User: The target is a CopY family transcriptional regulator: MKKLPDTEFDVMKVVWDNTPPVTTTMIMEQLGTERGWPVPALITMLTRLNEKGFVYSEKKGKMRYYYPLVKKSDYIEFITKEFMSKYHGDSFTSFYSTYYDVRMISDEALDAFVAWVKRRRSEFRRYHSDN
The starting binder is an antibody Fv: VH: EVQLVQSGAEVKKPGASVKVSCKASGYDFTRYVMSWVRQAPGQRLEWMGYILIGIDFTKYNEKFTGRVTITRDTSASTAYMELSSLRSEDTAVYYCARLSLMTTKGHYNYFDYWGQGTLVTVSS VL: DIQMTQSPSSLSASVGDRVTITCRASQDISKNLNWYQQKPGKAPKLLLYYADTLQSGVPSRFSGSGSGTDYTLTISSLQPEDFATYFCQQGYDSPPTFGGGTKVEIK

Co-folded model of the target and the binder:
């Protein structure tokens, strides 16, 4: 699995956030407020994602339909592990100390972190129930 | 290096079901699409359906809708095809086949690696 | 569904012969045409994809051409190991469909 450039990740995020199959129209609608891509540029990004094994596509009639080949969670796990290995030597203490020592944490970021912790606790309850 | 190894031949009676396995090795099993294709004696190859392994998404040829079920076990790197309500015309060799990733030359739905095949014989 | 028609259904040839097999689609498939070799009792083996692109490990005596609806597989100098059945398959539109095959036999 490869790390995606930001532009390709933005496209892939839309693919993950929608029920497959996903069309170019659906992607354009969700990226239109943040990026002003013409359709050919989007097709180029989707082609690169396909070459990297992130999407499968098939044609039926006049339409082309896109499917993720990789779960979002599996990609996030991969990137998190790569980041921890490359920058922190797989040391959670190094990561945790760096995150809190940078003083980049605003009140809004702390609120987001608290919300994340609450959400993770809910995810733990679901995971435990499923096991 | 890529290998697809299928379960052995089966003999079934009409009305029964069969489940064929396909064990993959030599590649990242969850990053690919696995198809099932059959070939009756002297007949052309016929696509039955596929599974997107990583997301557990299936699509079936309408000819088989209601009778075919494709599944996978990611921990065992194994795909399965189950065909129910068997008839004599279901006598065929059943193949698993890996669908290629697309290339820069557009989009291609081609089968780059095949299992050895599993003969299923349906006789009264 | 896109229908695939192969011709001839069979042919006899000698080692060293140039062999040409044709495949016609019921509609334009924009070079999304693949070729497979199958020997008796064996699984198909991919030879070419996207009409003319050689699969890794396939000898250069195999070549493909065509566009639109009409496609051709050529074996420039037939070898003993080339006696087999050859199938085309379209990957343009779902579902993928296969030709009826061309059996190449020793003369």
């Amino acid at each position: 699995m490869k790390k995606l450039p930001d532009t390709e990740f933005d496209v892939m995020k839309v693919v993950w956030d929608n029920t497959p199959p996903v069309t170019t129209t659906m992607i354009m609608e969700q990226l239109g407020t943040e990026r002003g891509w013409p359709v050919p540029a989007l097709i180029t990004m989707l082609t690169r994602l396909n070459e990297k094994g992130f999407v499968y596509s098939e044609k039926k009639g006049k339409m082309r339909y896109y499917y993720p080949l990789v779960k979002k969670s599996d990609y996030i796990e991969f990137i998190t592990k790569e980041f921890m290995s490359k920058y922190h030597g797989d040391s959670f203490t190094s990561f945790y100390s760096t995150y809190y020592d940078v003083r980049m944490i605003s009140d809004e970021a702390l609120d987001a972190f608290v919300a994340w912790v609450k959400r993770r606790r809910s995810e733990f309850r679901r995971y435990h129930s499923d096991n | 290096e890529v290998q697809l190894v299928q379960s052995g031949a089966e003999v079934k009676k009409p009305g029964a079901s069969v489940k064929v396995s396909c064990k993959a090795s030599g590649y990242d099993f969850t990053r690919y699409v696995m198809s099932w294709v059959r070939q009756a004696p002297g007949q052309r190859l016929e696509w039955m359906g596929y599974i997107l392994i990583g997301i557990d998404f299936t699509k079936y040829n309408e000819k088989f809708t209601g009778r075919v079920t494709i599944t996978r076990d990611t921990s065992a790197s194994t795909a399965y095809m189950e065909l129910s309500s068997l008839r004599s015309e279901d006598t065929a060799v059943y193949y698993c086949a890996r669908l290629s990733l697309m290339t820069t030359k557009g989009h291609y739905n081609y089968f780059d690696y095949w299992g050895q095949g599993t003969l299923v014989t349906v006789s009264s | 569904d896109i229908q695939m028609t192969q011709s001839p259904s069979s042919l006899s040839a000698s080692v060293g012969d140039r062999v040409t097999i044709t495949c016609r689609a019921s509609q334009d498939i924009s070079k999304n045409l693949n070729w497979y070799q199958q020997k008796p009792g064996k699984a198909p083996k991919l030879l070419l994809y996207y009409a003319d692109t050689l699969q890794s490990g396939v000898p250069s005596r195999f070549s493909g051409s065509g566009s639109g609806t009409d496609y051709t597989l050529t074996i420039s100098s037939l070898q003993p190991e080339d006696f087999a059945t050859y199938f085309c398959q379209q990957g343009y539109d779902s579902p993928p469909t296969f030709g009826g095959g061309t059996k190449v036999e020793i003369k």
Where do they meet?

Expert: Mainly along the target's strands, around Tyr56, Glu58, Lys59 and Tyr67, and on nearby loops and the helix carrying Asn50. Numbering is sequential along each chain, with binder residues marked VH or VL. All structures and binding effects here are computed, not measured.

User: Explain what VH Met102Ala does to binding.

Expert: It enhances predicted binding and becomes the reference, the design to beat. In CDR-H3, alanine still rests against target Asn50, as methionine does, and adds a backbone hydrogen bond to it. VH His107 also gains hydrogen bonds to target Thr47 and Asn50, so a smaller side chain may let the loop settle closer.

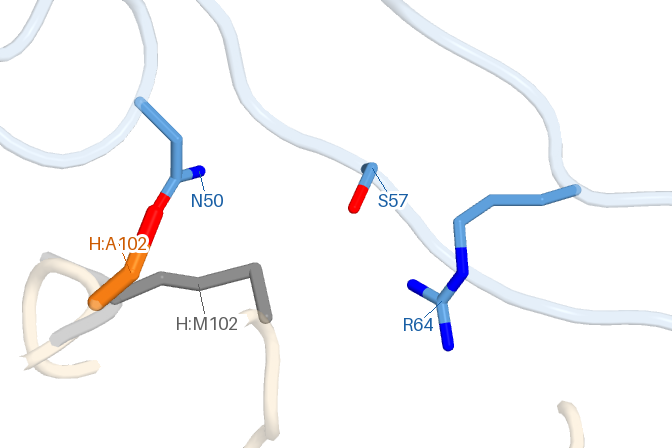
VH Met102Ala, with the old side chain gray, the new one orange, and target Asn50, Ser57 and Arg64 blue. Here and below, any dashes link polar atoms that lie close in one sampled model; the text counts only contacts that most of the models share.

User: Assume VH Thr103Glu is introduced. Is binding predicted to drop?

Expert: Yes, sharply. This CDR-H3 threonine only grazes target Glu51, and the mutant cannot be placed reliably. Repulsion between the two glutamates is a possible cause.

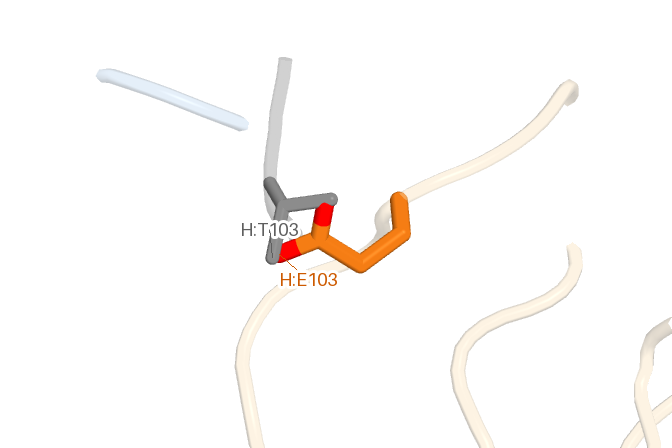
VH Thr103Glu, overlaid on the reference pose.

User: Does VH Asn109Arg help or hurt?

Expert: It hurts predicted binding badly. The CDR-H3 asparagine lightly touches target Tyr56, Ser57 and Glu58. Arginine might seem a good partner for that glutamate, but no dependable pose emerges. Perhaps it is too long for the space.

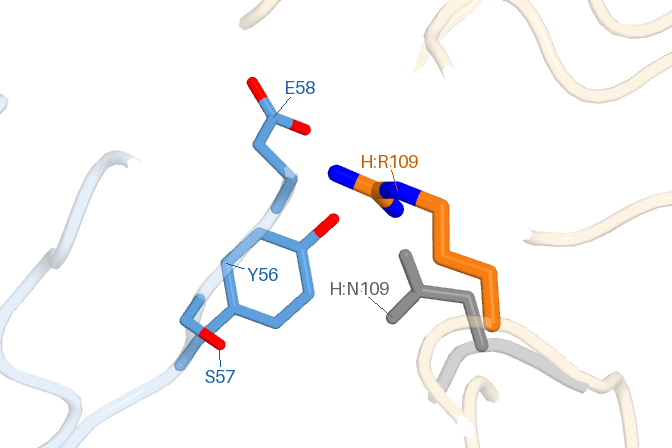
VH Asn109Arg, overlaid on the reference pose beside target Tyr56, Ser57 and Glu58.

User: What does VL Ser94Asn do to binding?

Expert: It greatly impairs modelled binding. The CDR-L3 serine forms a backbone-to-backbone hydrogen bond with target Lys59. Asparagine could in principle keep that bond, but the mutant's placement is too uncertain for contacts to explain the loss.

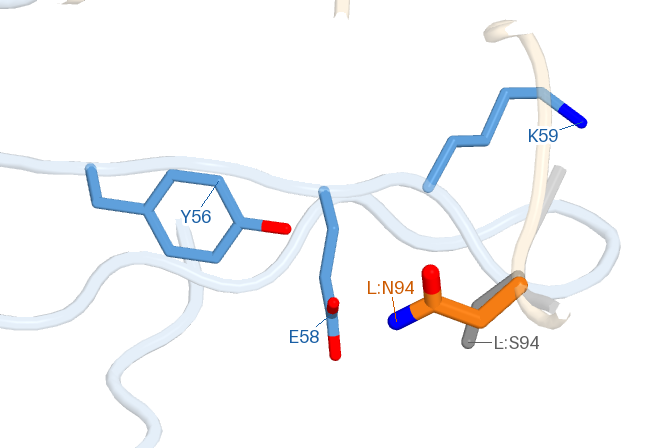
VL Ser94Asn, overlaid on the reference pose near target Tyr56, Glu58 and Lys59.

User: With VH Leu101Asn, is binding expected to drop?

Expert: No, it's expected to rise, and this mutant becomes the reference. The CDR-H3 leucine lies against target Gly53, whereas asparagine just brushes target Asn50 and Leu69. A smaller, polar group may suit this partly polar spot, though such light contacts hardly explain the gain.

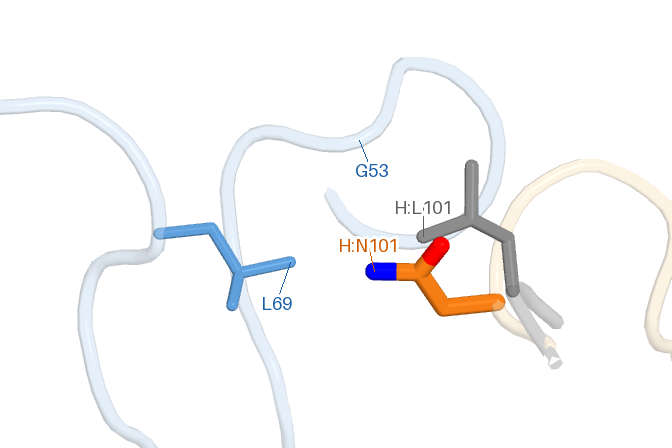
VH Leu101Asn beside target Gly53 and Leu69.

User: Does VH Ala102Phe help or hurt?

Expert: It hurts, by prediction. In the current reference, alanine only skims target Glu51, while phenylalanine presses against target Gly53 and Leu69. Since alanine outperforms both methionine and phenylalanine, bulk here probably costs more in loop fit than it returns in contact.

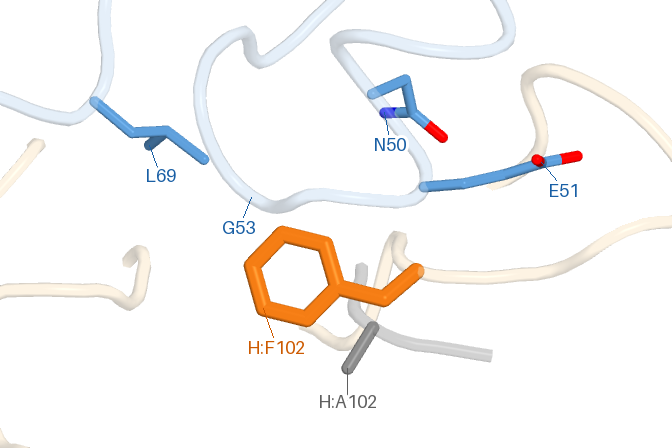
VH Ala102Phe with target Asn50, Glu51, Gly53 and Leu69.

User: Explain the effect of VH Tyr50His.

Expert: It leaves predicted binding about unchanged, so tyrosine stays. In CDR-H2, tyrosine lies against target Tyr56 and Glu58 and hydrogen-bonds to the latter. Histidine keeps only the Tyr56 contact. New packing elsewhere may compensate: VH Lys59 against target Glu58, and VH Arg31 against target Met1 and Gly53.

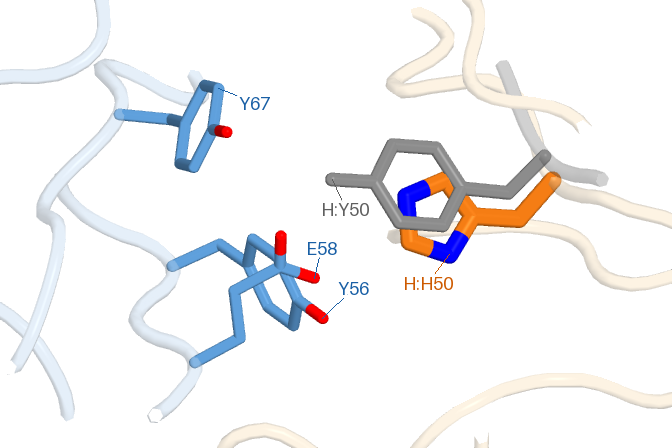
VH Tyr50His with target Tyr56, Glu58 and Tyr67.

User: Suppose VH His107Asn is introduced. Does predicted binding fall?

Expert: No, it's predicted to stay about level, and the reference stands. The CDR-H3 histidine hydrogen-bonds to target Ser57 and, through its backbone, Arg64, while touching Arg64 and Tyr66. Asparagine instead contacts and hydrogen-bonds to target Asn50, apparently an even exchange of polar partners.

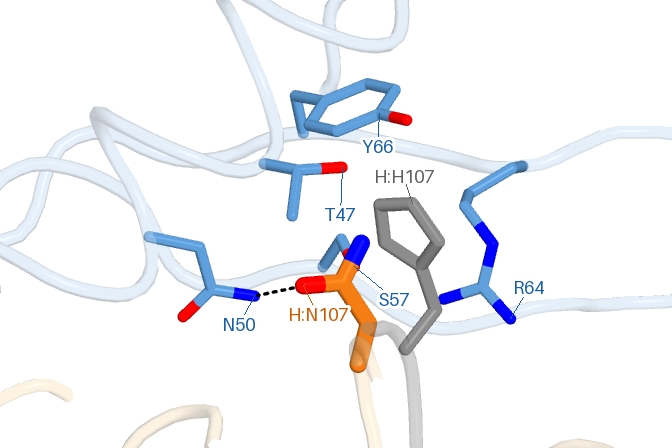
VH His107Asn among target Thr47, Asn50, Ser57, Arg64 and Tyr66.

User: Does VL Ser94Gly help or hurt?

Expert: It hurts computed binding severely. The backbone bond to target Lys59 survives, but VH Ile55 loses contact with target Lys71, and VH His107 with target Tyr66. With asparagine also faring badly, serine may offer the size and backbone preferences that hold this loop in shape.

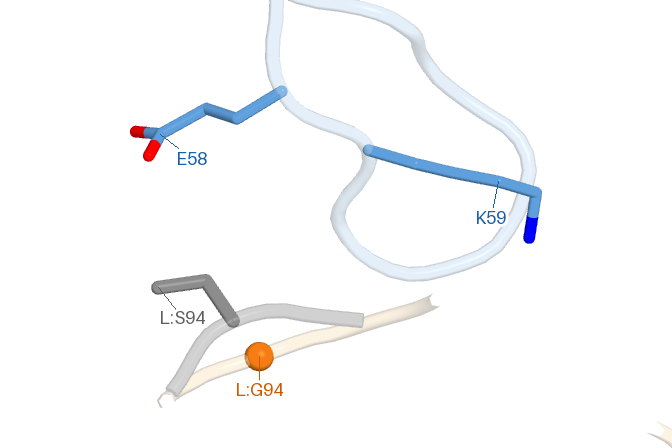
VL Ser94Gly beside target Glu58 and Lys59.

User: How does VH Arg31Asn affect binding?

Expert: It impairs predicted binding. From CDR-H1, arginine hydrogen-bonds to the backbone of target Lys52 and Gly53 and leans on Val70. Asparagine makes only faint contact with target Leu69 and Val70. It can donate hydrogen bonds too, but seems to lack the reach.

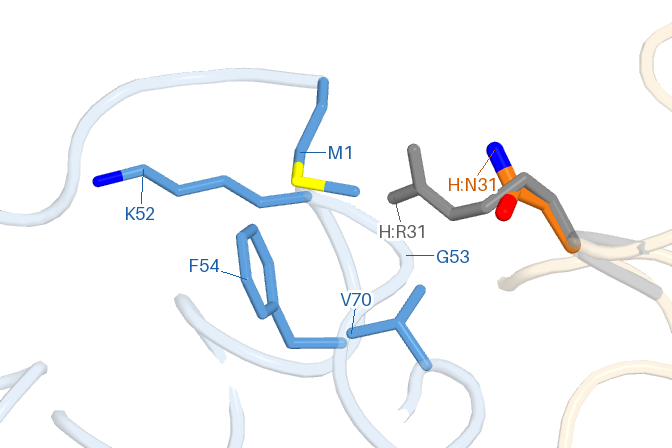
VH Arg31Asn near target Lys52, Gly53 and Val70.

User: Assume VH Lys59Asn is introduced. Is binding predicted to drop?

Expert: Yes, it's predicted to drop. The CDR-H2 lysine forms a salt bridge with target Glu58, which the shorter, neutral asparagine scarcely reaches. VL Asp93 gains a hydrogen bond to the backbone of target Lys60, apparently too little to offset the lost charge pair.

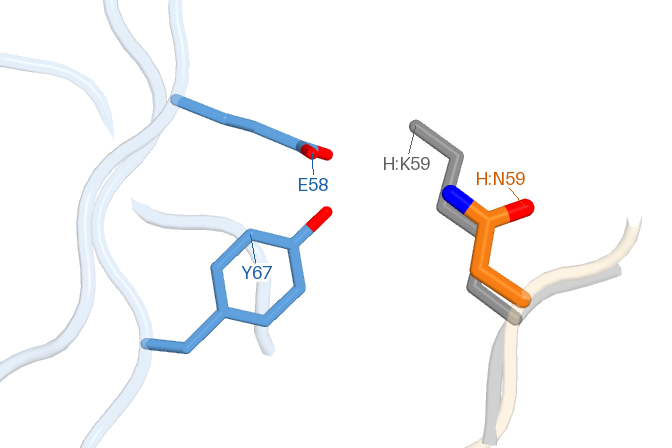
VH Lys59Asn with target Glu58 and Tyr67.

User: Does VH Gly106Pro help or hurt?

Expert: It hurts greatly in the predictions. A glancing contact with target Asn50 gives way to equally faint ones with Ser57 and Arg64. Next door, VH His107 loses its hydrogen bond to target Ser57 and its contact with Tyr66. Proline's rigid backbone probably prevents a CDR-H3 shape that glycine allows.

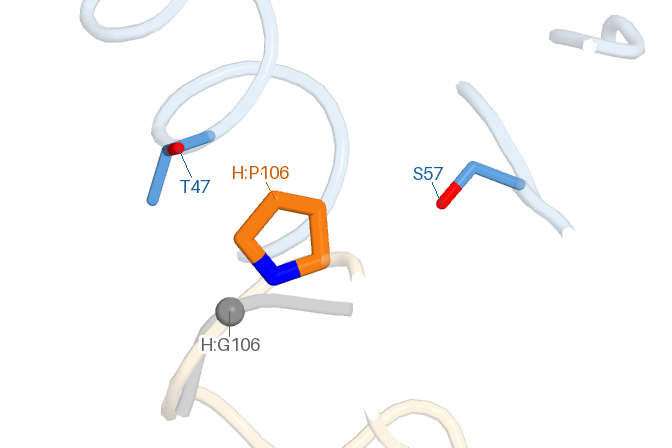
VH Gly106Pro near target Thr47 and Ser57.

User: Explain what VH Thr104Asp does.

Expert: It leaves modelled binding much the same, so threonine remains. This CDR-H3 residue only brushes target Glu51, and aspartate finds no lasting partner. VH His107 loses contact with target Tyr66, but position 104 itself appears to contribute little.

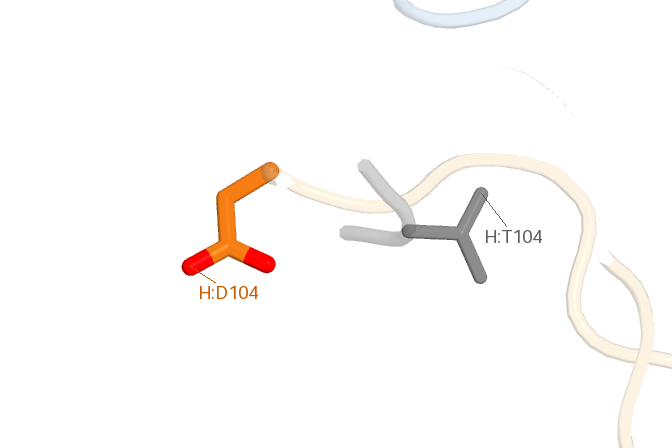
VH Thr104Asp, with the reference binder overlaid on the mutant's pose.

User: With VH Tyr50Gly, is binding expected to fall?

Expert: Yes, it's expected to fall. Glycine gives up the contacts with target Tyr56 and Glu58, and VL Asp93 loses its salt bridge to target Lys59. VH Lys59 and VH Asn101 gain contacts, seemingly not enough. Since histidine is tolerated, a ring against Tyr56 likely matters more than the hydrogen bond to Glu58.

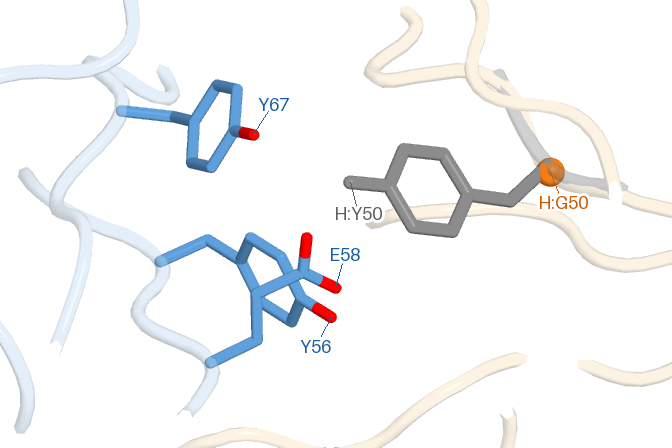
VH Tyr50Gly with target Tyr56, Glu58 and Tyr67.

User: Does VH Leu52Ile help or hurt?

Expert: It helps predicted binding, and the replacement joins the reference. In CDR-H2, leucine touches target Tyr56 and Tyr67, while isoleucine touches Tyr67 and Leu69. VH Ile55 also gains contact with target Val70. The two side chains are equal in size, so branching nearer the backbone may fit this hydrophobic patch better.

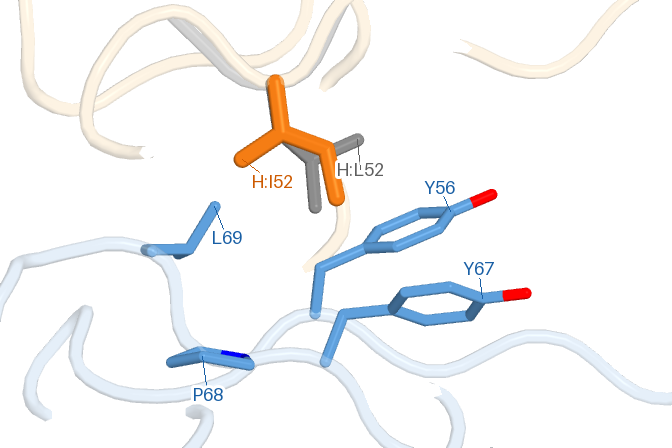
VH Leu52Ile among target Tyr56, Tyr67, Pro68 and Leu69.

User: What does VH Arg31Trp do to binding?

Expert: It impairs computed binding. Tryptophan rests on target Met1, giving up arginine's bonds to the target backbone at Lys52 and Gly53 and its contact with Val70. Together with the asparagine mutant, this suggests a need for hydrogen-bond donors on a long, flexible arm.

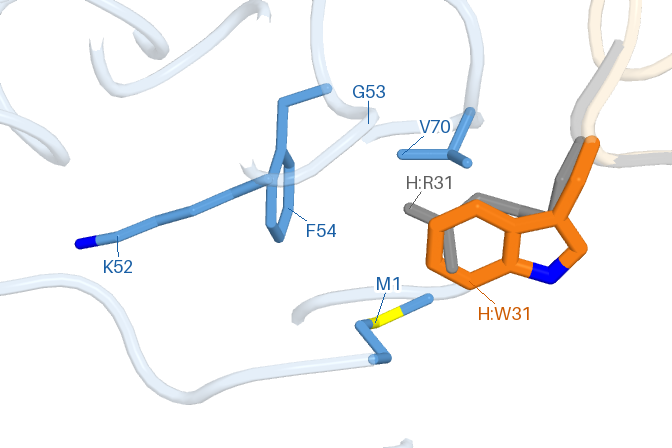
VH Arg31Trp near target Met1, Lys52, Gly53 and Val70.

User: Suppose VH Phe57Tyr is introduced. Is binding predicted to drop?

Expert: No, it's predicted to stay roughly level, so phenylalanine is kept. Either ring at this CDR-H2 position sits against target Pro20 and Tyr67, and the added hydroxyl appears to find no partner.

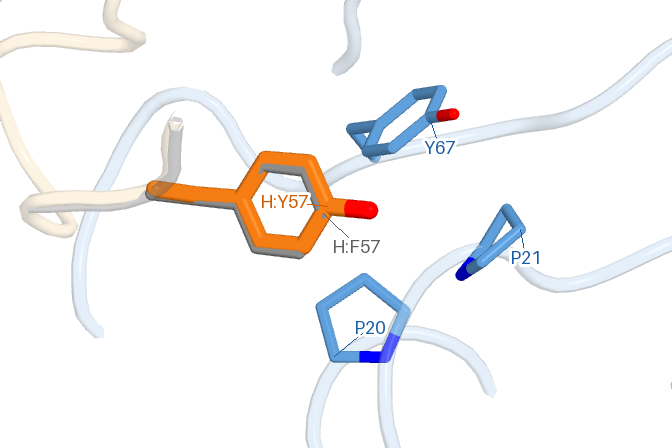
VH Phe57Tyr beside target Pro20, Pro21 and Tyr67.

User: Which design comes out best?

Expert: The one combining VH Met102Ala, Leu101Asn and Leu52Ile: VH: EVQLVQSGAEVKKPGASVKVSCKASGYDFTRYVMSWVRQAPGQRLEWMGYIIIGIDFTKYNEKFTGRVTITRDTSASTAYMELSSLRSEDTAVYYCARLSNATTKGHYNYFDYWGQGTLVTVSS VL: DIQMTQSPSSLSASVGDRVTITCRASQDISKNLNWYQQKPGKAPKLLLYYADTLQSGVPSRFSGSGSGTDYTLTISSLQPEDFATYFCQQGYDSPPTFGGGTKVEIK
It is predicted to bind far better than the start, with a confidently modelled interface. In this model, VH Asn101 hydrogen-bonds to target Asn50 through both backbone and side chain and touches Tyr56, which may explain its advantage.

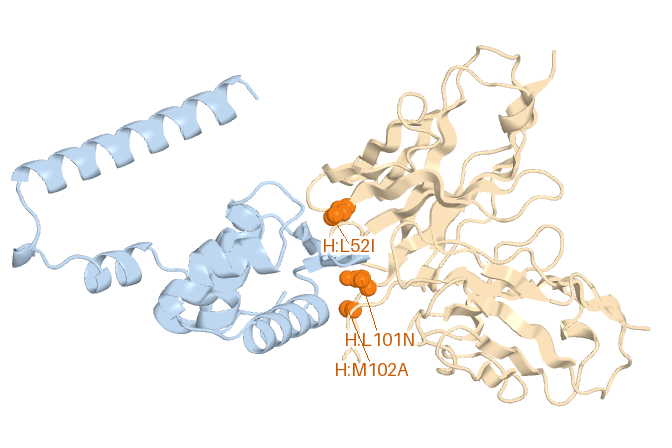
The whole final complex, with the target pale blue, the binder pale orange and the replaced side chains as orange spheres.

User: What does this target want from a binder?

Expert: The predictions favor hydrophobic cover for target Tyr56 and the stretch from Tyr67 to Val70: rings at VH 50 and 57 and isoleucine at VH 52, alongside the untested VH Val33, Ile55 and Leu99. Around that patch, they favor VH Arg31 reaching the target backbone, VH Lys59 pairing with target Glu58, and VL Ser94 beside target Lys59, where VL Asp93 also forms a salt bridge.

In CDR-H3, they favor a compact polar residue at VH 101, a small one at 102 and glycine at 106, with histidine or asparagine hydrogen-bonding from 107. They disfavor bulk at VH 102, glutamate at 103, proline at 106 and arginine at 109, as well as removing the VH 50 ring or replacing VL Ser94 with glycine or asparagine. Even residues with little target contact can be costly to replace.